# Design review: a nanobody against a DUF835 domain-containing protein

The site on this target, a DUF835 domain-containing protein from Candidatus Methanomassiliicoccus intestinalis, posed the problem of gripping a largely polar surface. Its helix, loops and strands presented charges, amides and exposed backbone, all of which had to trade water for a suitable partner on the binder.

Target sequence: MIITCDRQVYLFEEEKAYNTNHLIRNELKNGRRILYISKMPIGVLKEQFDKDNNLIDLRSLSPRPESNCISPMNVDALMHTIQKFIEDGSDGIIVINGIEIMEKWMSFSKIKSTIEYVKKLALENGYSVIITQNPLVINSHRLLMLEDIADEVISKKSKD

Starting nanobody (VHH) sequence: QVQLVETGGGLVQTGGSLRLSCKASGRTSDVFSLGWFRQAPGKERDFVAKIHLIKGSTTYADSVKGRFTISRDNASNMVYLLMNNLKPEDTAVYYCAAWVYEPGGRGRLTYKIYWGQGTQVTVSS

Predicted structure:
């Protein structure tokens, strides 16, 4: 309940997106619109969520030219997808998983400025952002930069 | 607190239509969406539709999209659910719902959903 506030950026530090996906399933039950952008293959994402649910838009960050894929090198396509999601509604949650794969194609400075712009765009329009990040696959300096962008950091290590 | 009162339920034949109404009153200043849930016997309450009070955008569950239309009257704080092409599986108690911003921890906003008393819709075969 506490994590459903509009106009916030959350960073979930988790090896698998289990806590994020549990929250998202609850938000779907409450009628919230979701844009879910993930490094995971689209087939895996569809098995985790009802693919026929029109409240959730699943997009895969993949260099492959497949349906519902966004190239991780193509910041403009990513931003267009987010902007359209915001324009098509009045509230919702944007989930981003797999920021580290974009590092194969662009500097982390550009990734950071892109995420900062996503934050600005979403929060100005009444949307929340969840970044789910495996802390073991991103270097600690880059993780700290993501933590600085986030309004709240949620880590399994803080409990266990 | 926000108060929600539903009207317009009843008995209708398969393929028929009904229009539900809901009046929101009391504390309405933090309500950002109005909408509808439904609960069939022995089942959990399910989302049906909502409308955002500022931008007017609408959201529908897949099971009702294309058959149901949500609308509102800003002047009267009324929200409506026009239900066309009704099916026996639409039989349920329909609840008006309000999504309300509330203070969260550390000065952040959260939301809570408030419910009306419900109105019975029965679709006969």
């Amino acid at each position: 309940m506490i994590i459903t506030c509009d106009r916030q950026v959350y960073l979930f530090e988790e090896e698998k997106a289990y806590n994020t996906n549990h929250l998202i399933r609850n938000e779907l039950k409450n009628g919230r619109r979701i844009l879910y952008i993930s490094k995971m293959p689209i087939g895996v994402l569809k098995e985790q969520f009802d693919k026929d649910n029109n409240l959730i838009d699943l997009r895969s960050l993949s260099p492959r030219p497949e349906s519902n894929c966004i190239s991780p090198m193509n910041v403009d396509a990513l931003m267009h997808t987010i902007q359209k999601f915001i324009e098509d509604g009045s509230d919702g949650i944007i989930v981003i998983n797999g920021i580290e794969i974009m590092e194969k194609w662009m500097s982390f400075s550009k990734i950071k400025s892109t995420i900062e712009y996503v934050k600005k765009l979403a929060l100005e329009n009444g949307y929340s952002v969840i970044i789910t990040q495996n802390p073991l696959v991103i270097n600690s300096h880059r993780l700290l930069m993501l933590e600085d962008i986030a309004d709240e950091v949620i880590s399994k290590k803080s409990k266990d | 607190q926000v108060q929600l009162v539903e009207t317009g339920g009843g008995l209708v034949q398969t393929g028929g239509s009904l229009r539900l109404s809901c009046k929101a009153s009391g504390r309405t200043s933090d309500v950002f969406s109005l909408g509808w849930f439904r609960q069939a016997p022995g089942k959990e309450r399910d989302f049906v539709a909502k409308i955002h009070l500022i931008k007017g955008s609408t959201t529908y569950a897949d099971s009702v999209k294309g058959r149901f239309t949500i609308s509102r009257d800003n002047a009267s704080n009324m929200v409506y659910l026009l239900m066309n092409n009704l099916k026996p599986e639409d039989t349920a108690v329909y609840y008006c719902a309000a999504w309300v911003y509330e203070p969260g921890g550390r000065g952040r906003l959260t939301y809570k959903i408030y419910w009306g008393q419900g109105t019975q819709v029965t679709v006969s075969s």

All structures and binding effects described here were computed, not measured. Residues are numbered sequentially along each chain, without an antibody numbering scheme.

In the starting model, the binder's CDR2 faced the target loop from Gly89 to Asp91. Framework residues Phe37, Phe47, Tyr60 and Asp62 covered target Asn30, Gly31, Asn54 and Leu55. CDR3 ran from the target helix bearing Glu27 and Asn30 across to Asp6 and Glu152. Each variant was built on the current lead, meaning the best design so far, and compared with it. The starting design was the first lead.

## 1. T110P

Binder Thr110, in CDR3, only grazed target Ile2, Thr4 and Cys5. For T110P, the predicted outcome was essentially no change in affinity, and the substitution was not kept.

The pose shifted, bringing Pro110 against target Tyr10 and binder Leu109 against Tyr10 and Glu27. Meanwhile, binder Arg108 lost its packing with target Gln8 and Glu152, and binder Lys50 approached the like charge of target Arg32. The gains and losses may have cancelled.

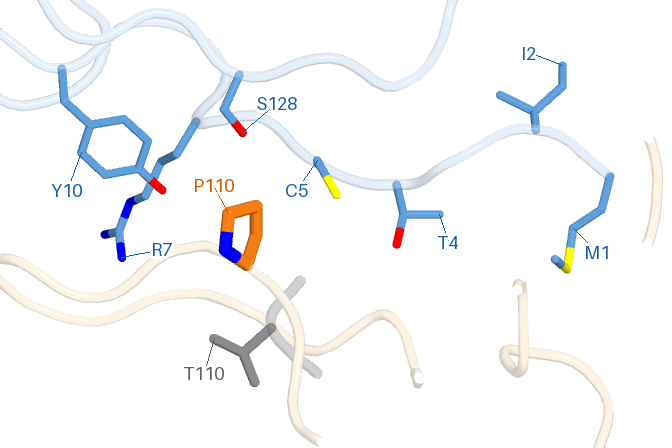
T110P is shown with the old side chain in gray, the new one in orange and target residues, including Ile2, Thr4, Cys5 and Tyr10, in blue. Each close-up shows one of several predicted models, with close polar atoms joined by dashes; the discussion ignores those that don't recur across predictions.

## 2. S57E

Binder Ser57, in CDR2, lay against target Gly89 and hydrogen-bonded to the backbone and side chain of Ser90. In the S57E variant, predicted binding was far weaker than in the current lead.

No reliable pose emerged, so the cause could only be inferred. Glutamate was probably too long for so close an approach to the loop, and its charge may have been unwelcome near target Asp91.

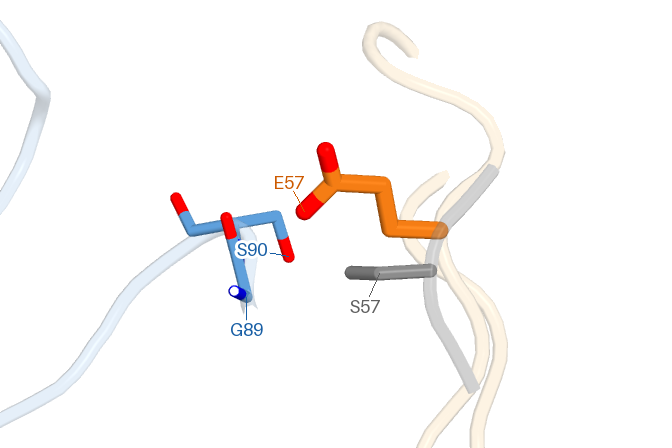
S57E is shown beside target Gly89 and Ser90.

## 3. K50F

Binder Lys50, in CDR2, formed a salt bridge with target Asp91. Modelling of K50F against the target placed it far below the current lead.

The variant could not be positioned with confidence. A phenyl ring cannot pair with a carboxylate, so the substitution likely left Asp91 without its partner while adding bulk in a polar spot.

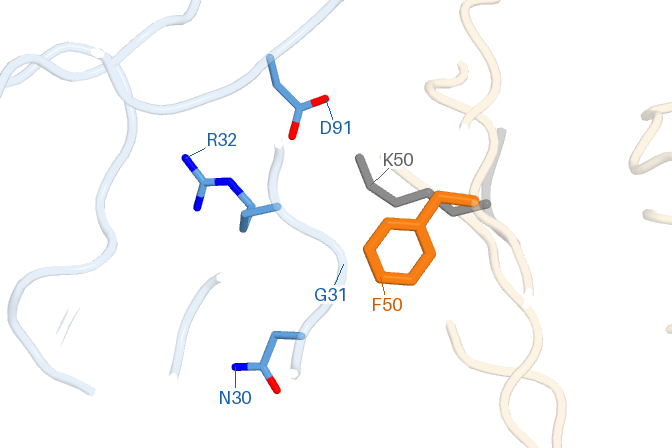
K50F is laid onto the earlier design's pose, with target Asn30, Gly31, Arg32 and Asp91.

## 4. I113S

Binder Ile113, in CDR3, rested against target Asn30. The I113S variant was expected to show far weaker binding than the current lead.

The model gave no dependable arrangement of the complex. Although asparagine is polar, its side chain also offers a surface to pack against, and a small serine probably could not cover it. Isoleucine may also have supported the shape of CDR3.

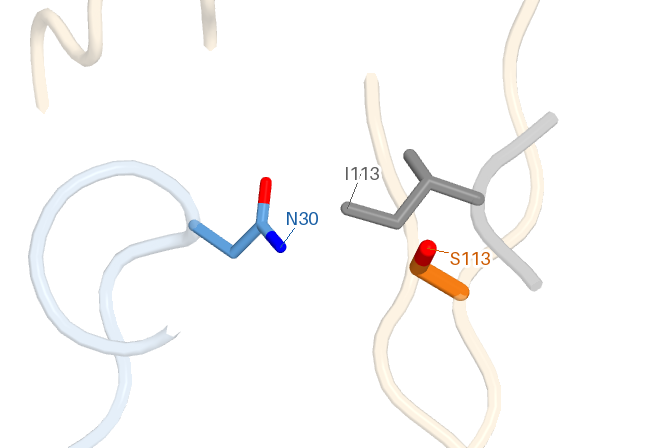
I113S is shown with target Asn30.

## 5. R108Y+I113F

Binder Arg108, in CDR3, lay along target Gln8 and Glu152 and formed a salt bridge with the latter, while Ile113 touched target Asn30. With R108Y+I113F, predicted binding suffered.

No trustworthy pose was obtained. Loss of the charge pair or crowding by either new ring could have been responsible, and the variant did not separate these possibilities.

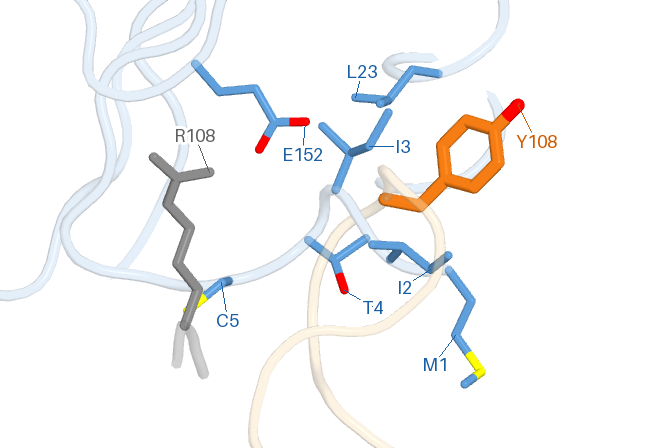
R108Y is laid onto the earlier design's pose, with target Met1 through Cys5, Leu23 and Glu152.

## 6. K50D+R108L

Binder Lys50 and Arg108 formed salt bridges with target Asp91 and Glu152, respectively. For K50D+R108L, the predicted outcome was roughly unchanged affinity, and the starting design remained the lead.

The nanobody adopted a different pose, in which Asp50 formed a salt bridge with target Arg25 and Leu108 had no lasting contact. The reversed charge apparently found another partner, so the result did not show that the original pose could do without Lys50.

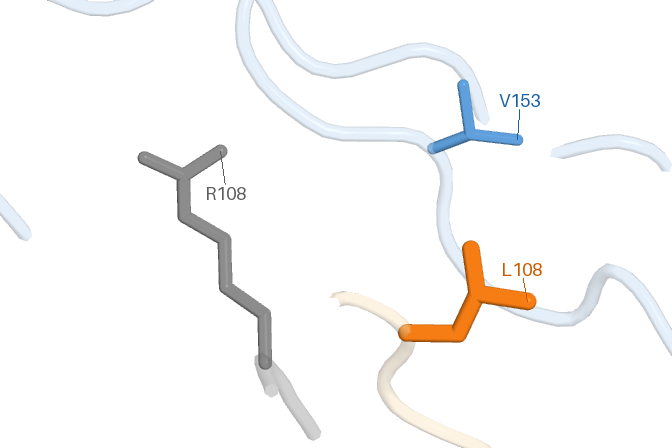
R108L is shown near target Val153, with the old binder laid onto the new pose.

## 7. T110M+Y111S

Binder Thr110 made only glancing contact, whereas its neighbour Tyr111 hydrogen-bonded to target Glu27 and Asn30 and pressed against Glu27 and Arg32. In the T110M+Y111S variant, the modelled association was far weaker than in the current lead.

The binding geometry was left uncertain. Serine retains a hydroxyl but lacks the reach and flat surface of tyrosine, which offered a plausible explanation. A penalty from Met110 could not be excluded.

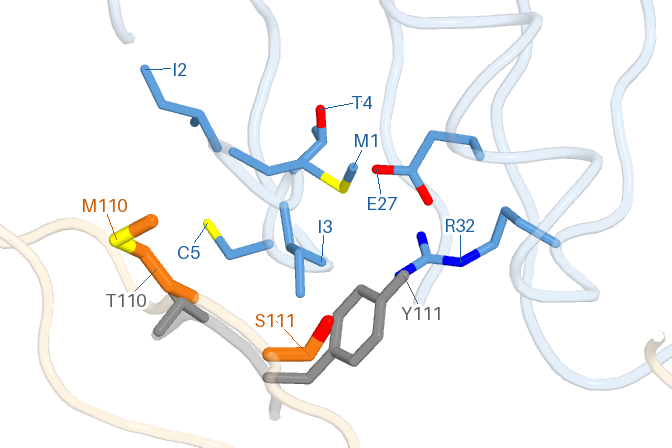
T110M+Y111S is shown with target Met1 through Cys5, Glu27 and Arg32.

## 8. K50Q

K50Q put a neutral amide in place of the binder lysine that paired with target Asp91. The prediction placed it far below the current lead.

No convincing pose was found. Glutamine is polar and flexible, yet it fared much as phenylalanine had, suggesting that the original pose depended on the positive charge. The aspartate variant had held level only with a second substitution and a different pose.

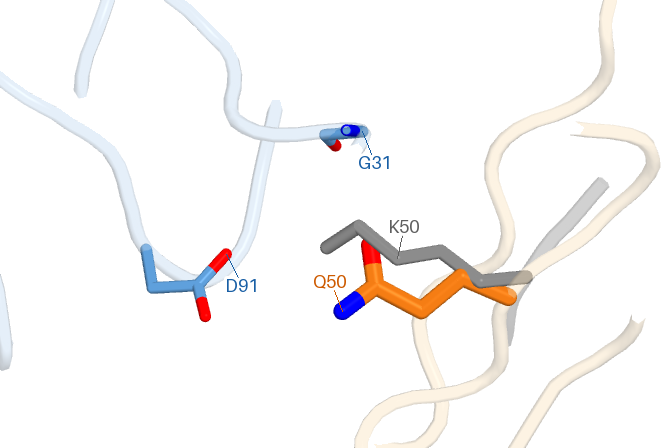
K50Q is shown with target Gly31 and Asp91.

## 9. Y101W

Binder Tyr101, in CDR3, touched target Asp6 and hydrogen-bonded to it. The Y101W variant was predicted to bind more strongly than the current lead, and it became the new lead.

Trp101 had no persistent target contact in this model. Binder Ser57 also lost its packing with target Gly89 and its bond to the Ser90 backbone, and binder Arg108 lost its packing with target Glu152. The contacts did not explain the gain.

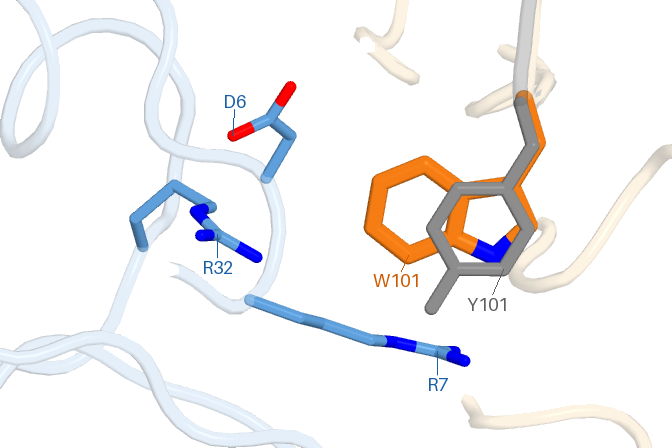
Y101W is shown with target Asp6, Arg7 and Arg32.

## 10. W99Y

Binder Trp99, in CDR3, hydrogen-bonded to the backbone of target Asn30. With W99Y, computed binding improved, and the substitution was carried forward alongside Y101W.

Tyr99 preserved the backbone hydrogen bond and also settled against Asn30. The smaller ring probably fitted the end of the target helix more closely while still supplying a donor.

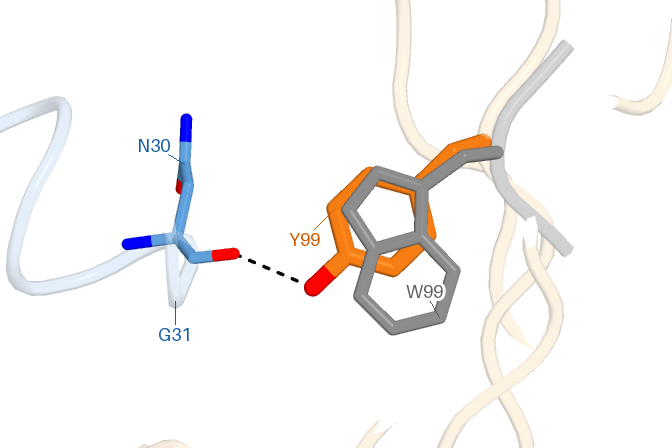
W99Y is shown with target Asn30 and Gly31.

## 11. K55H+T59Y

In the binder's CDR2, Lys55 leaned on target Ser90, and Thr59 brushed target Gly31, Arg33 and Leu55. For K55H+T59Y, the predicted outcome was a loss of affinity.

His55 hydrogen-bonded to the target backbone at Glu87 and Gly89. Tyr59 lay against target Arg33 and Leu55 and bonded to the Asp88 backbone. However, binder Ser57 lost its hydrogen bond to target Ser90, and binder Lys50 came close to the positive charge of target Arg32. The new contacts may have come at the expense of a better CDR2 arrangement, though neither substitution could be blamed alone.

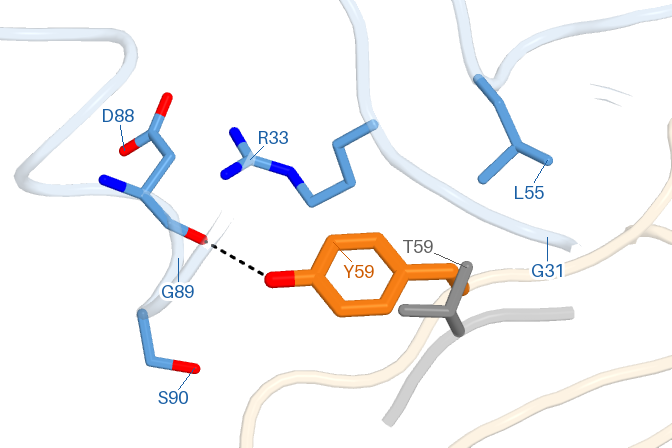
T59Y is shown with target Gly31, Arg33, Leu55 and Asp88 through Ser90.

## 12. T59I+I113L

Binder Thr59 skimmed target Gly31, Arg33 and Leu55, and Ile113 sat against target Asn30. Modelling placed T59I+I113L about level with the current lead, which was retained.

Ile59 made fuller contact with Arg33 and Leu55, and Leu113 maintained the contact with Asn30. Both positions appeared to tolerate a medium-sized aliphatic side chain, although opposing effects could have masked each other.

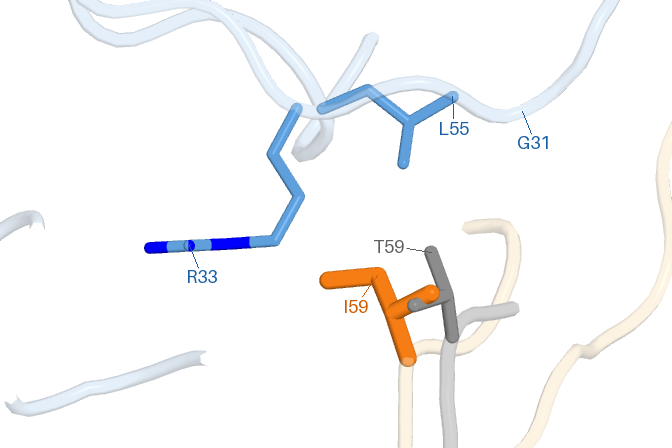
T59I is shown with target Gly31, Arg33 and Leu55.

## 13. T59Y+I113F

Aromatic rings replaced the same binder residues, Thr59 at the edge of target Arg33 and Leu55, and Ile113 on target Asn30. The T59Y+I113F variant was expected to bind more weakly than the current lead.

Tyr59 hydrogen-bonded to target Arg33 and the Asp88 backbone, and Phe113 still touched Asn30. Hydrogen bonds were lost between binder Ser57 and target Ser90, and between binder Tyr111 and target Glu27. The added bulk may have displaced these neighbours. Both variants containing Tyr59 lost the Ser57 bond, but neither Tyr59 nor Phe113 was tested alone.

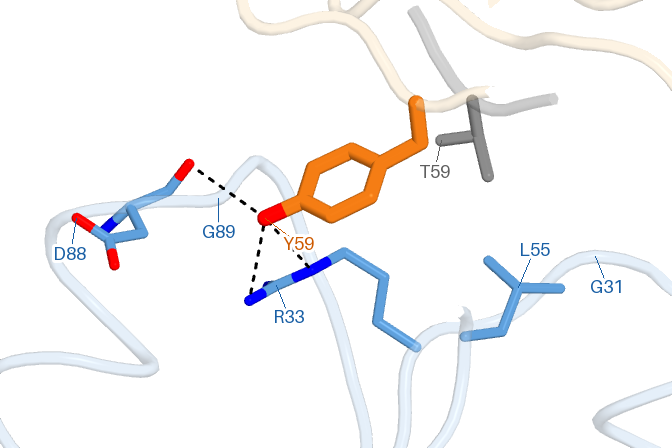
T59Y is shown with target Gly31, Arg33, Leu55, Asp88 and Gly89.

## 14. Y99K+T110H

Binder Tyr99 lay against target Asn30 and bonded to its backbone, while Thr110 had no stable contact. With Y99K+T110H, predicted binding suffered severely.

The complex had no well-defined pose. Lysine can donate a hydrogen bond, but it lacks a rigid ring and might have been repelled by target Arg32. The contribution of His110 remained unknown.

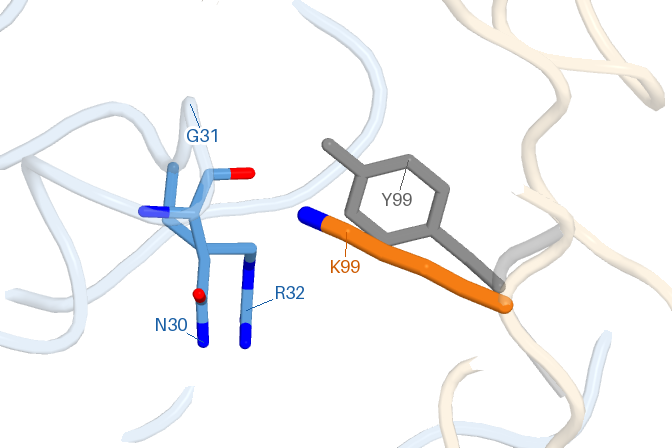
Y99K is laid onto the earlier design's pose, with target Asn30, Gly31 and Arg32.

## 15. Y99P

Proline replaced binder Tyr99, the ring that covered target Asn30 and hydrogen-bonded to its backbone. For Y99P, the predicted outcome was a large loss of affinity.

No reliable placement resulted. Proline has no donor and restricts the backbone, so it probably removed the bond to Asn30 and may have distorted the base of CDR3.

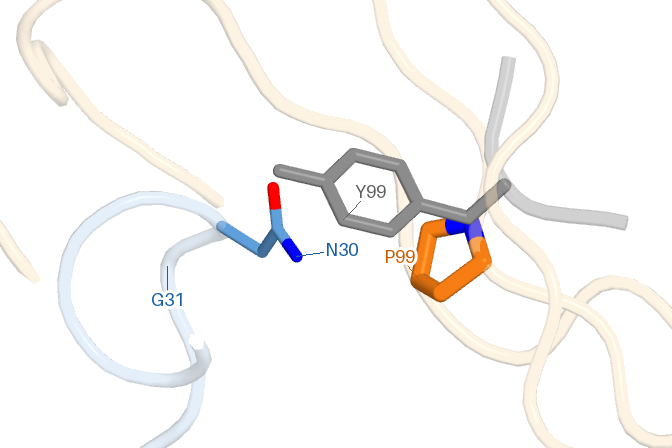
Y99P is shown with target Asn30 and Gly31.

## 16. R106P+T110P

In the binder's CDR3, Arg106 scarcely reached target Glu152, and Thr110 had no consistent partner. In the R106P+T110P variant, modelled binding was stronger than in the current lead, and both substitutions were carried forward.

The pose shifted, setting Pro106 against target Glu152 and Pro110 against target Cys5. Binder Phe32, Tyr99 and Leu109 gained packing with target Asp91, Arg32 and Tyr10, respectively, while contacts with target Asp6 and Gln8 were lost. The prolines may have stiffened the loop in a shape that suited the surface. T110P alone had been neutral in the starting design, so the gain could have come from R106P, from the pair, or from their interplay with the earlier aromatic substitutions.

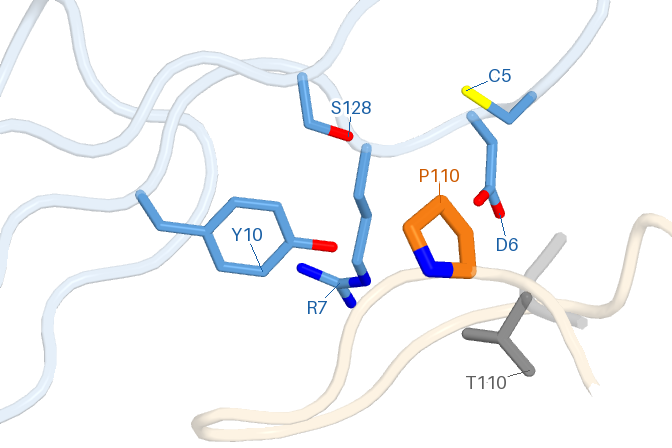
T110P is shown with target Cys5, Asp6, Arg7, Tyr10 and Ser128.

## 17. Y111L

Binder Tyr111 hydrogen-bonded to target Glu27 and Asn30 and lay against Glu27 and Arg32. The computed result for Y111L fell far below the current lead.

Leu111 kept only the contact with Arg32. Binder Tyr99 and Pro106 also lost their packing with target Arg32 and Glu152, respectively. Hydrophobic bulk alone apparently could not replace a ring that carried a hydroxyl to the helix, a reading consistent with the earlier variant containing Ser111.

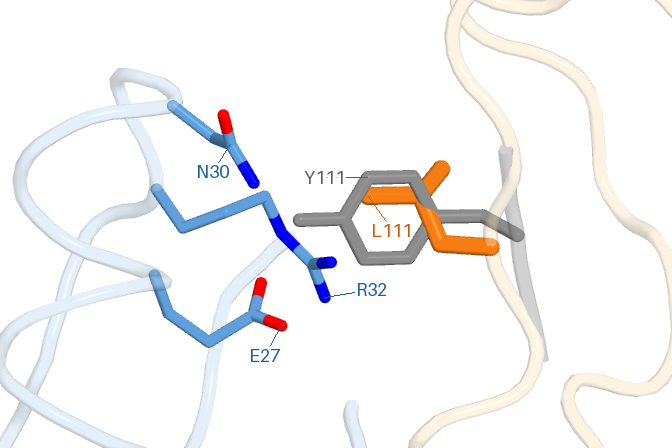
Y111L is shown with target Glu27, Asn30 and Arg32.

## The final design and the target's preferences

The best design was variant 16, carrying W99Y+Y101W+R106P+T110P. It was predicted to bind far better than the starting nanobody, and its interface was modelled with confidence.

Final sequence: QVQLVETGGGLVQTGGSLRLSCKASGRTSDVFSLGWFRQAPGKERDFVAKIHLIKGSTTYADSVKGRFTISRDNASNMVYLLMNNLKPEDTAVYYCAAYVWEPGGPGRLPYKIYWGQGTQVTVSS

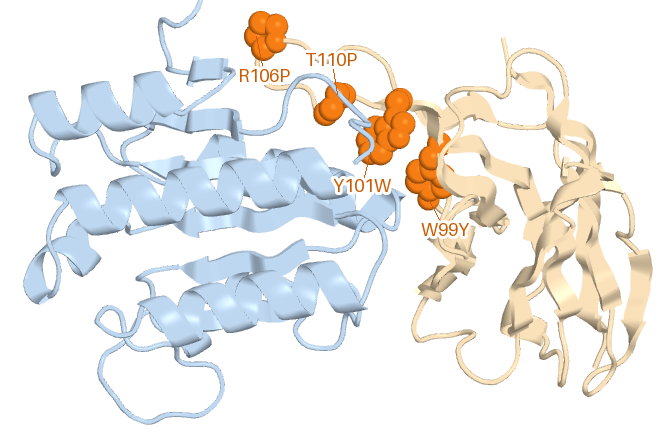
The whole final complex is shown with the target in pale blue, the binder in pale orange and the side chains that differ from the start as orange spheres.

The predictions favored a binder that enclosed the end of the target helix, around Glu27, Asn30 and the adjoining Arg32. This called for tyrosine at binder position 111, an aromatic hydrogen-bond donor at 99, with tyrosine preferred to tryptophan, and an aliphatic residue such as isoleucine or leucine at 113. At the target's Ser90 and Asp91, they favored a small hydroxyl side chain at binder position 57 and a positive lysine at 50. The framework contacts with target Asn30, Asn54 and Leu55 were present in both the starting and final models, but their importance was not tested.

The predicted gains all came from CDR3. Besides Tyr99, they involved tryptophan at 101, which lay against target Cys5 in the final model, and prolines at 106 and 110 together, with binder Leu109 resting on target Tyr10, Glu27 and Ile93.

The predictions argued against a neutral residue at binder position 50, glutamate at 57, serine at 113, and loss of the ring at 99 or 111. Aromatic residues at 59 and 113 also looked unfavorable, though only from paired substitutions. On this polar surface, preserving well-placed hydrogen bonds and the charge pair with target Asp91 generally appeared to matter more than adding contacts.